# Shaping a helical minibinder against a MerR family regulator

The target, a MerR family transcriptional regulator from Thiotrichaceae, possibly just one domain of it: MNTKVTTIVVGSILEEGPTLNLAELCQHCQTPAEFIISLVDQGVIAPVEGSSTRKWQFHQSALIRTDKALRLRQDLGINLSGIALSLELLDEIDNLKRELNELRHFAQL

The starting binder, 78 residues long: DEEEEERERKRREFREAAEEIFEGTEERIRERAEERAEEAIGGDEEEREEFIERLMRYFVREMRRVLDEQIELFIREQ

Predicted structure:
């Protein structure tokens, strides 16, 4: 997961906020509810509570994951299943960054 | 001079090691995509191959960007 360093700005780790309902998530991500519902159906994000779409509550992390999904859809032009797989593969990009960073530091010694 | 030769040698060694890591990452991504393509998208073999090709093109480009940035940082820090 490529979490931005900016989440620790002002000396705090990722700021925990209250949960978001479906309407709030849609507003923040500027996307129709149908897309968010599809992400839930695919298991890309999950509500932390609620038995129906009107009752759904999401943790703040769902914003970040939804933004990544939207960006992947735009960049790859792929369906939801491809987006879900691509989000899993982003962990490999993060791993690559870490390995190269370690190599760079050791090579400088 | 001797100092510049040492910096160039370190650059070459860094690039070679970084390329090995890059290739390992590329292989892992391809293997996962191939394993998951039938589950993820279904479709016939041609559709799955096209999906894998598009996905690999995207991720290899992102990986190249990451590698180029690290090489630039290495040179700058010398």

The binder lays two helices along the target's C-terminal region. There the target offers a nonpolar stripe, including Leu85, Leu89, Ile93, Leu96 and Leu100, bordered by charged residues such as Glu88, Glu92 and Arg104. All structures and outcomes here come from computational prediction, with no laboratory measurement. Each candidate makes one swap in the baseline, the best design so far.

## The far end of the target helix

What does F14D, in the binder's first helix, do? It gives what is expected to be a weaker binder. Phe14 rests against target Leu103 and Arg104, whereas Asp14 only grazes target Leu103 and Ala107. A short, charged side chain probably cannot replace the ring's broad nonpolar surface.

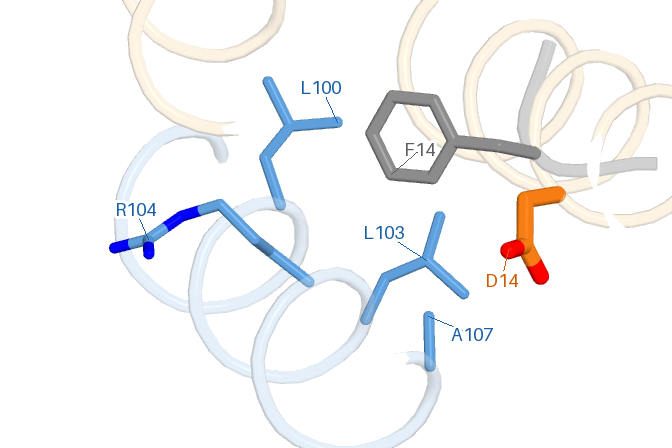
F14D beside target Leu100, Leu103, Arg104 and Ala107, with the old side chain gray, the new one orange and target residues blue. Throughout, dashed lines are the polar contacts of just the one model drawn; a bond that most other predictions lack is treated as absent in the text.

How does Q70E fare in the second helix? Predicted binding stays about the same. Both side chains lie against target Leu100, and the hydrogen bond to target Arg104 becomes a salt bridge. Burying charge costs favorable interactions with water, which may cancel any gain. The baseline keeps Gln70.

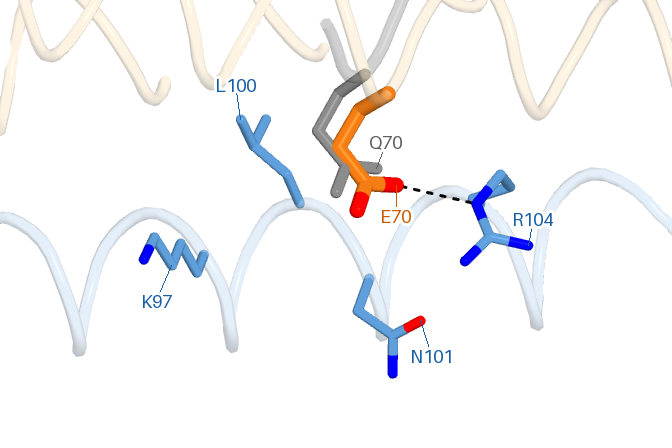
Q70E with target Lys97, Leu100, Asn101 and Arg104.

What about F22N, back in the first helix? The candidate is expected to bind about as well as the baseline. Phe22 hardly reaches target Leu96. Asn22 makes that contact, while nearby binder residues lose some of theirs. The ring seems dispensable, but the swap is not kept.

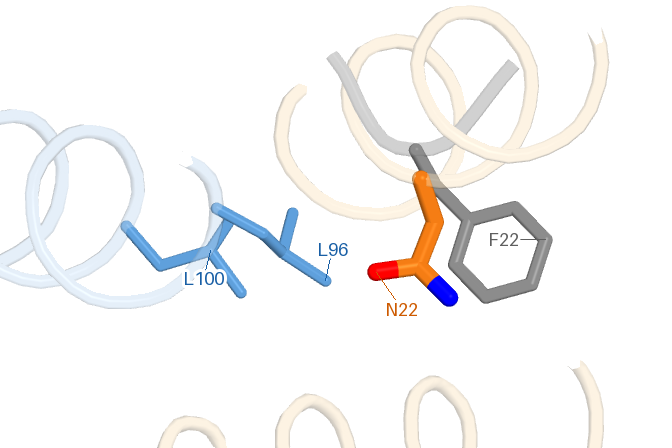
F22N near target Leu96 and Leu100.

Does L67K, in the second helix, change anything? Very little, by prediction, so Leu67 stays. The leucine sits against target Leu100 and the lysine only brushes it. Binder Ile21 and Gln70 also cover that residue, perhaps making this contact easy to spare.

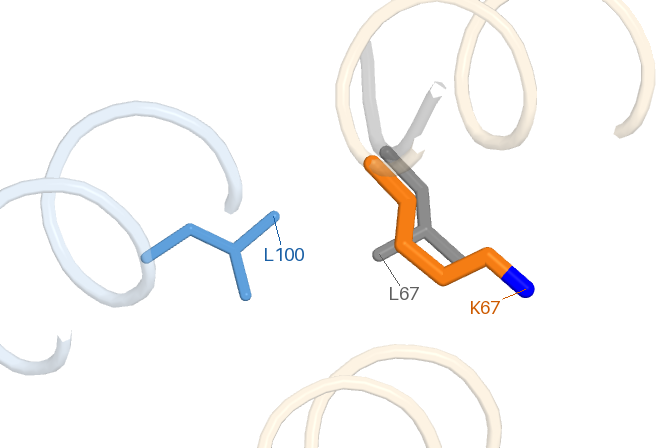
L67K next to target Leu100.

## The middle of the site

What happens with F59H, midway along the second helix? The result is expected to be a stronger binder, and it becomes the baseline. His59 keeps the phenylalanine's contacts with target Ser86, Leu89, Leu90 and Ile93, and adds a hydrogen bond to Ser86. Binder Tyr58 also gains a hydrogen bond to target Asp75, though a few contacts elsewhere lapse. Histidine plausibly suits this mixed pocket by offering a flat ring to the nonpolar residues and a nitrogen to the serine.

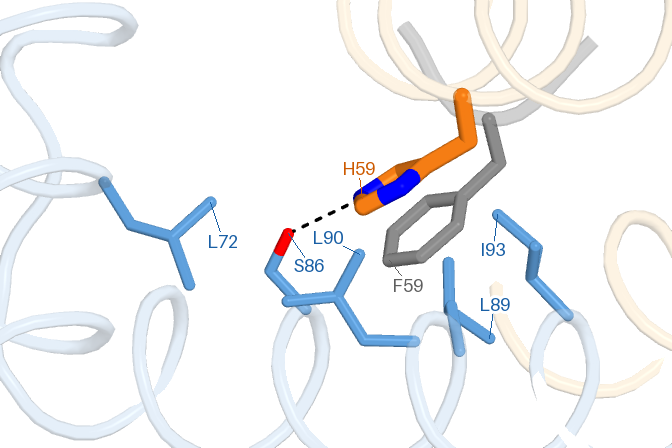
F59H among target Leu72, Ser86, Leu89, Leu90 and Ile93.

How does the new baseline take F22P? We should expect a weaker binder. Pro22 meets target Leu96, but binder Ile21 slips away from target Glu99 and Leu103. Since asparagine is tolerated here, losing the aromatic ring is an unlikely cause. Proline lacks the backbone NH that a helix uses for hydrogen bonding, and may distort this one.

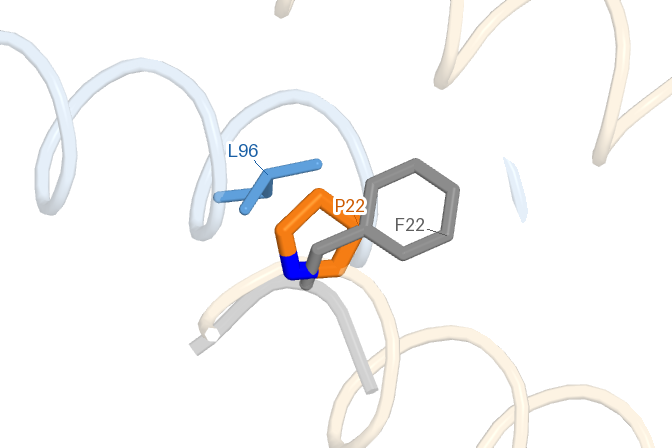
F22P beside target Leu96.

Where does L55Y, in the second helix, leave us? With a candidate expected to be a far weaker binder. Tyr55 retains the leucine's contacts with target Leu85 and Leu89 and even reaches Ser86. Yet binder His59 loses target Ile93, and binder Ala40 no longer rests on target Ser81. The larger ring may wedge the surfaces apart, so an added contact need not mean a better fit.

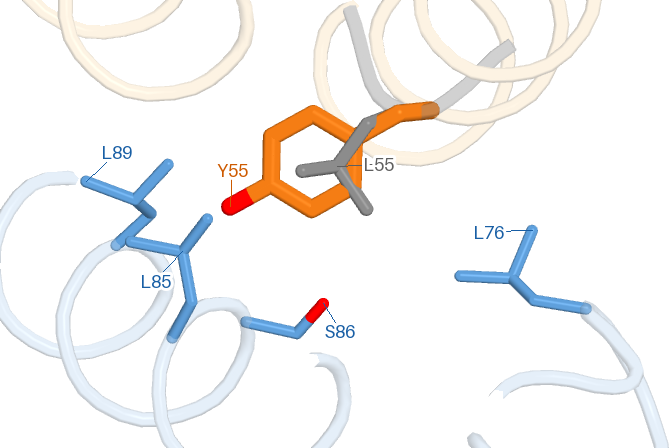
L55Y with target Leu76, Leu85, Ser86 and Leu89.

What follows from I29A, in the first helix? Weaker binding is predicted. Ile29 lies against target Leu89 and Glu92, while Ala29 scarcely reaches Leu89. Binder Phe51 and His59 also lose nonpolar contacts, suggesting that the space left empty loosens the surrounding interface.

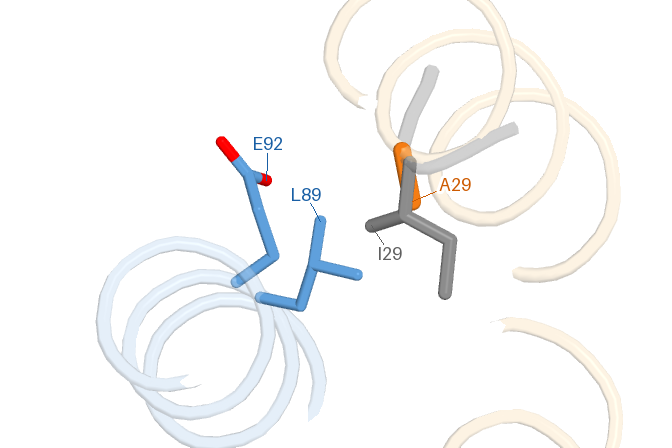
I29A facing target Leu89 and Glu92.

## Polar partners and the rim

What if the second helix carries Q70R? This candidate is expected to be a weaker binder. Arg70 still touches target Leu100 and forms a hydrogen bond to Asn101, but gives up the glutamine's bond to target Arg104 and brings a positive charge close to it. With both glutamine and glutamate acceptable here, repulsion is the likely explanation.

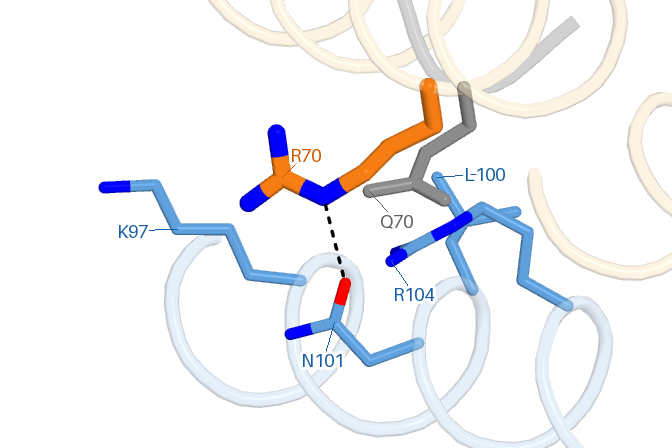
Q70R with target Lys97, Leu100, Asn101 and Arg104.

And H59G, in the same helix? The expectation is a weaker binder. Glycine has no side chain, so the hydrogen bond to target Ser86 disappears and only faint contact with target Leu89 and Ile93 remains. An empty pocket and glycine's poor fit to helical structure could both contribute.

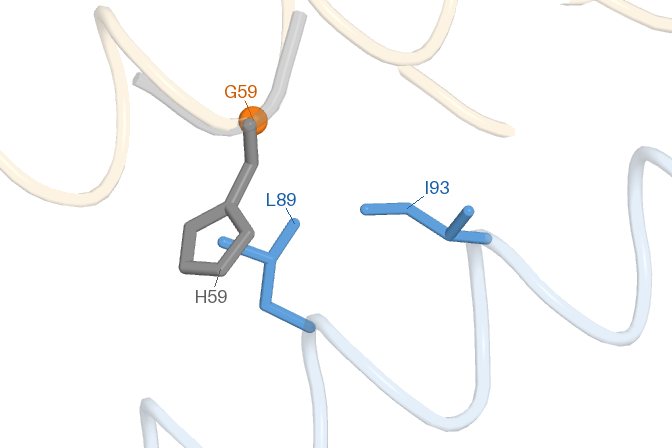
H59G near target Leu89 and Ile93, with the old binder overlaid on the new pose.

Does F74Y, near the binder's C-terminus, matter? Its predicted strength is essentially unchanged, and Phe74 stays. Either ring covers target Arg104 and Ala107. Tyr74 lets go of target Gln108, but binder Glu77 settles against that residue, which may compensate.

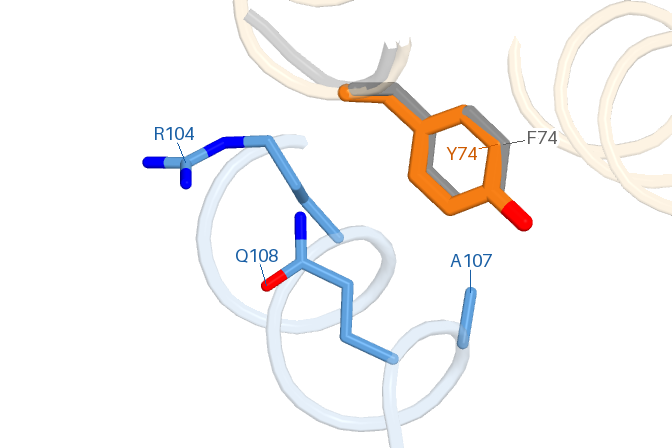
F74Y with target Arg104, Ala107 and Gln108.

What comes of Y58S, in the second helix? A weaker binder is expected. Tyr58 spans target Leu72, Asp75 and Leu76 and hydrogen-bonds to Asp75, while Ser58 makes no lasting contact. Binder His59 also loses its bond to target Ser86. Serine has a hydroxyl too, but apparently lacks the reach to use it here.

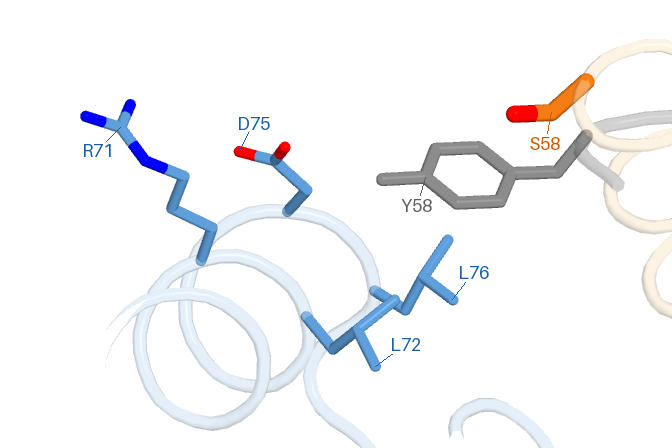
Y58S beside target Arg71, Leu72, Asp75 and Leu76.

How about F51Y, earlier in that helix? It comes out about level in predicted binding and is not adopted. Both rings touch target Ile78 and Gly82. The tyrosine trades contact with target Leu85 for a hydrogen bond to Asn79 in the target's loop, seemingly an even exchange.

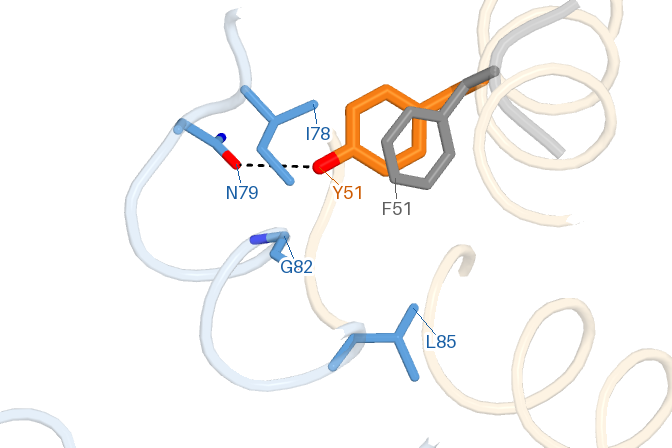
F51Y with target Ile78, Asn79, Gly82 and Leu85.

What does A33R bring to the first helix? It is expected to make a weaker binder. Neither side chain does more than skim target Leu85, so direct contacts do not explain the result. Next door, binder Arg32 loses its salt bridge to target Glu88 and its contact with Leu89. Another long, positive side chain may unsettle this neighbor.

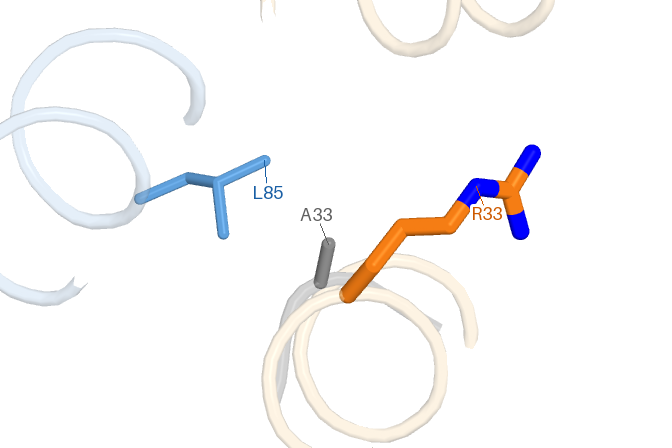
A33R near target Leu85, with the old binder overlaid on the new pose.

## Along the nonpolar stripe

What does I29L, a change of shape without a change of size, do? It is expected to give a stronger binder, and the baseline takes it on alongside His59. Leu29 preserves the contacts with target Leu89 and Glu92 and also reaches Ile93. Leucine branches farther from the backbone than isoleucine and favors helices more, and either property could help.

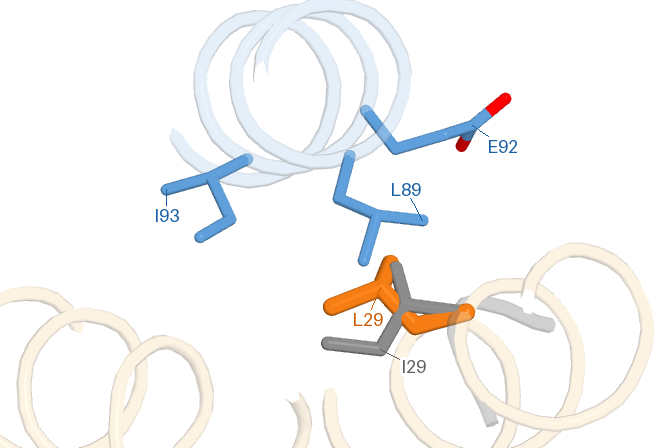
I29L against target Leu89, Glu92 and Ile93.

How does M63A play out in the second helix? Expected binding hardly moves, so Met63 remains. Ala63 still touches target Ile93 but loses Leu96, which binder Val66 picks up. That shared coverage may be why the smaller side chain suffices.

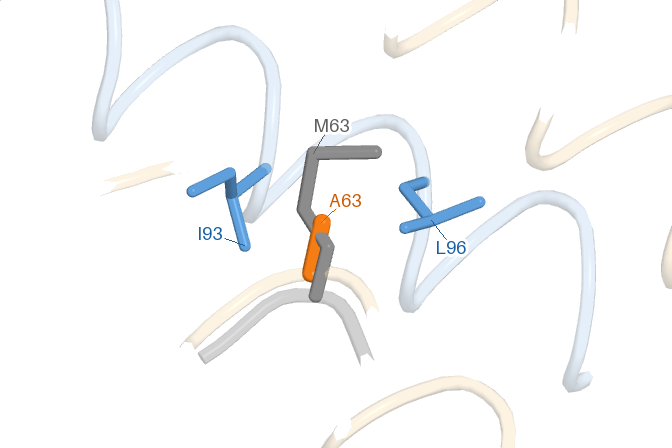
M63A with target Ile93 and Leu96.

And what of L73T, farther along that helix? This candidate is predicted to bind much like the baseline, which keeps Leu73. Both side chains lean on target Arg104, suggesting that this peripheral contact does not require a large nonpolar group.

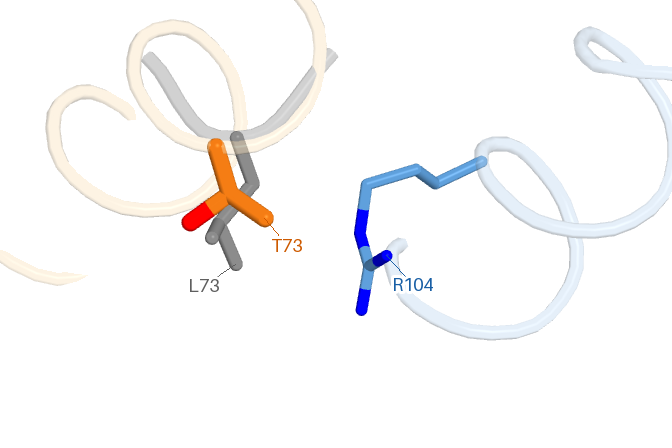
L73T beside target Arg104.

## The whole interface

The best design carries F59H and I29L, and is expected to be a far stronger binder than the starting one.

Its sequence: DEEEEERERKRREFREAAEEIFEGTEERLRERAEERAEEAIGGDEEEREEFIERLMRYHVREMRRVLDEQIELFIREQ

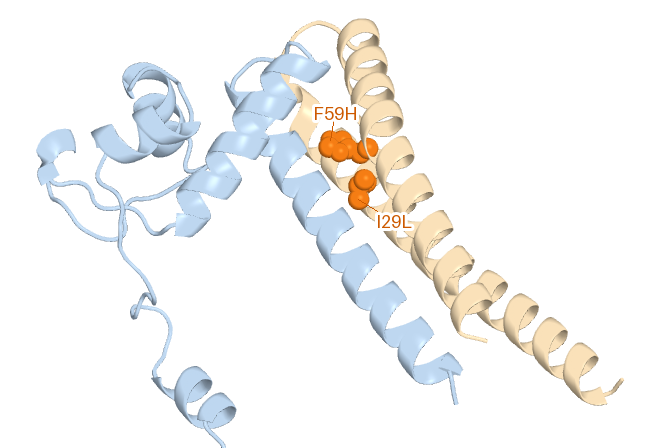
The final complex, with the target pale blue, the binder pale orange and the side chains that differ from the start as orange spheres.

So what does this target want? The predictions favor a closely fitted center. At binder position 59, that means histidine, filling the pocket while bonding to target Ser86. At binder position 29, it means leucine, reaching both target Leu89 and Ile93. Binder Leu55 is best left alone, since tyrosine there brings a large predicted loss.

On the flanks, the predictions favor keeping binder Phe14 against target Leu103 and Arg104, and binder Tyr58 across target Leu72, Asp75 and Leu76. Binder position 70 suits glutamine or glutamate, either of which can pair with target Arg104. Binder positions 51 and 74 accept phenylalanine or tyrosine, and positions 63, 67 and 73 each tolerate the one swap tried.

In the binder, the predictions argue against shrinking the side chains at 14, 29, 58 or 59 to small ones, adding aromatic bulk at 55, putting proline into the helix at 22, and placing arginine at 33 or at 70, where it meets the target's own positive charge.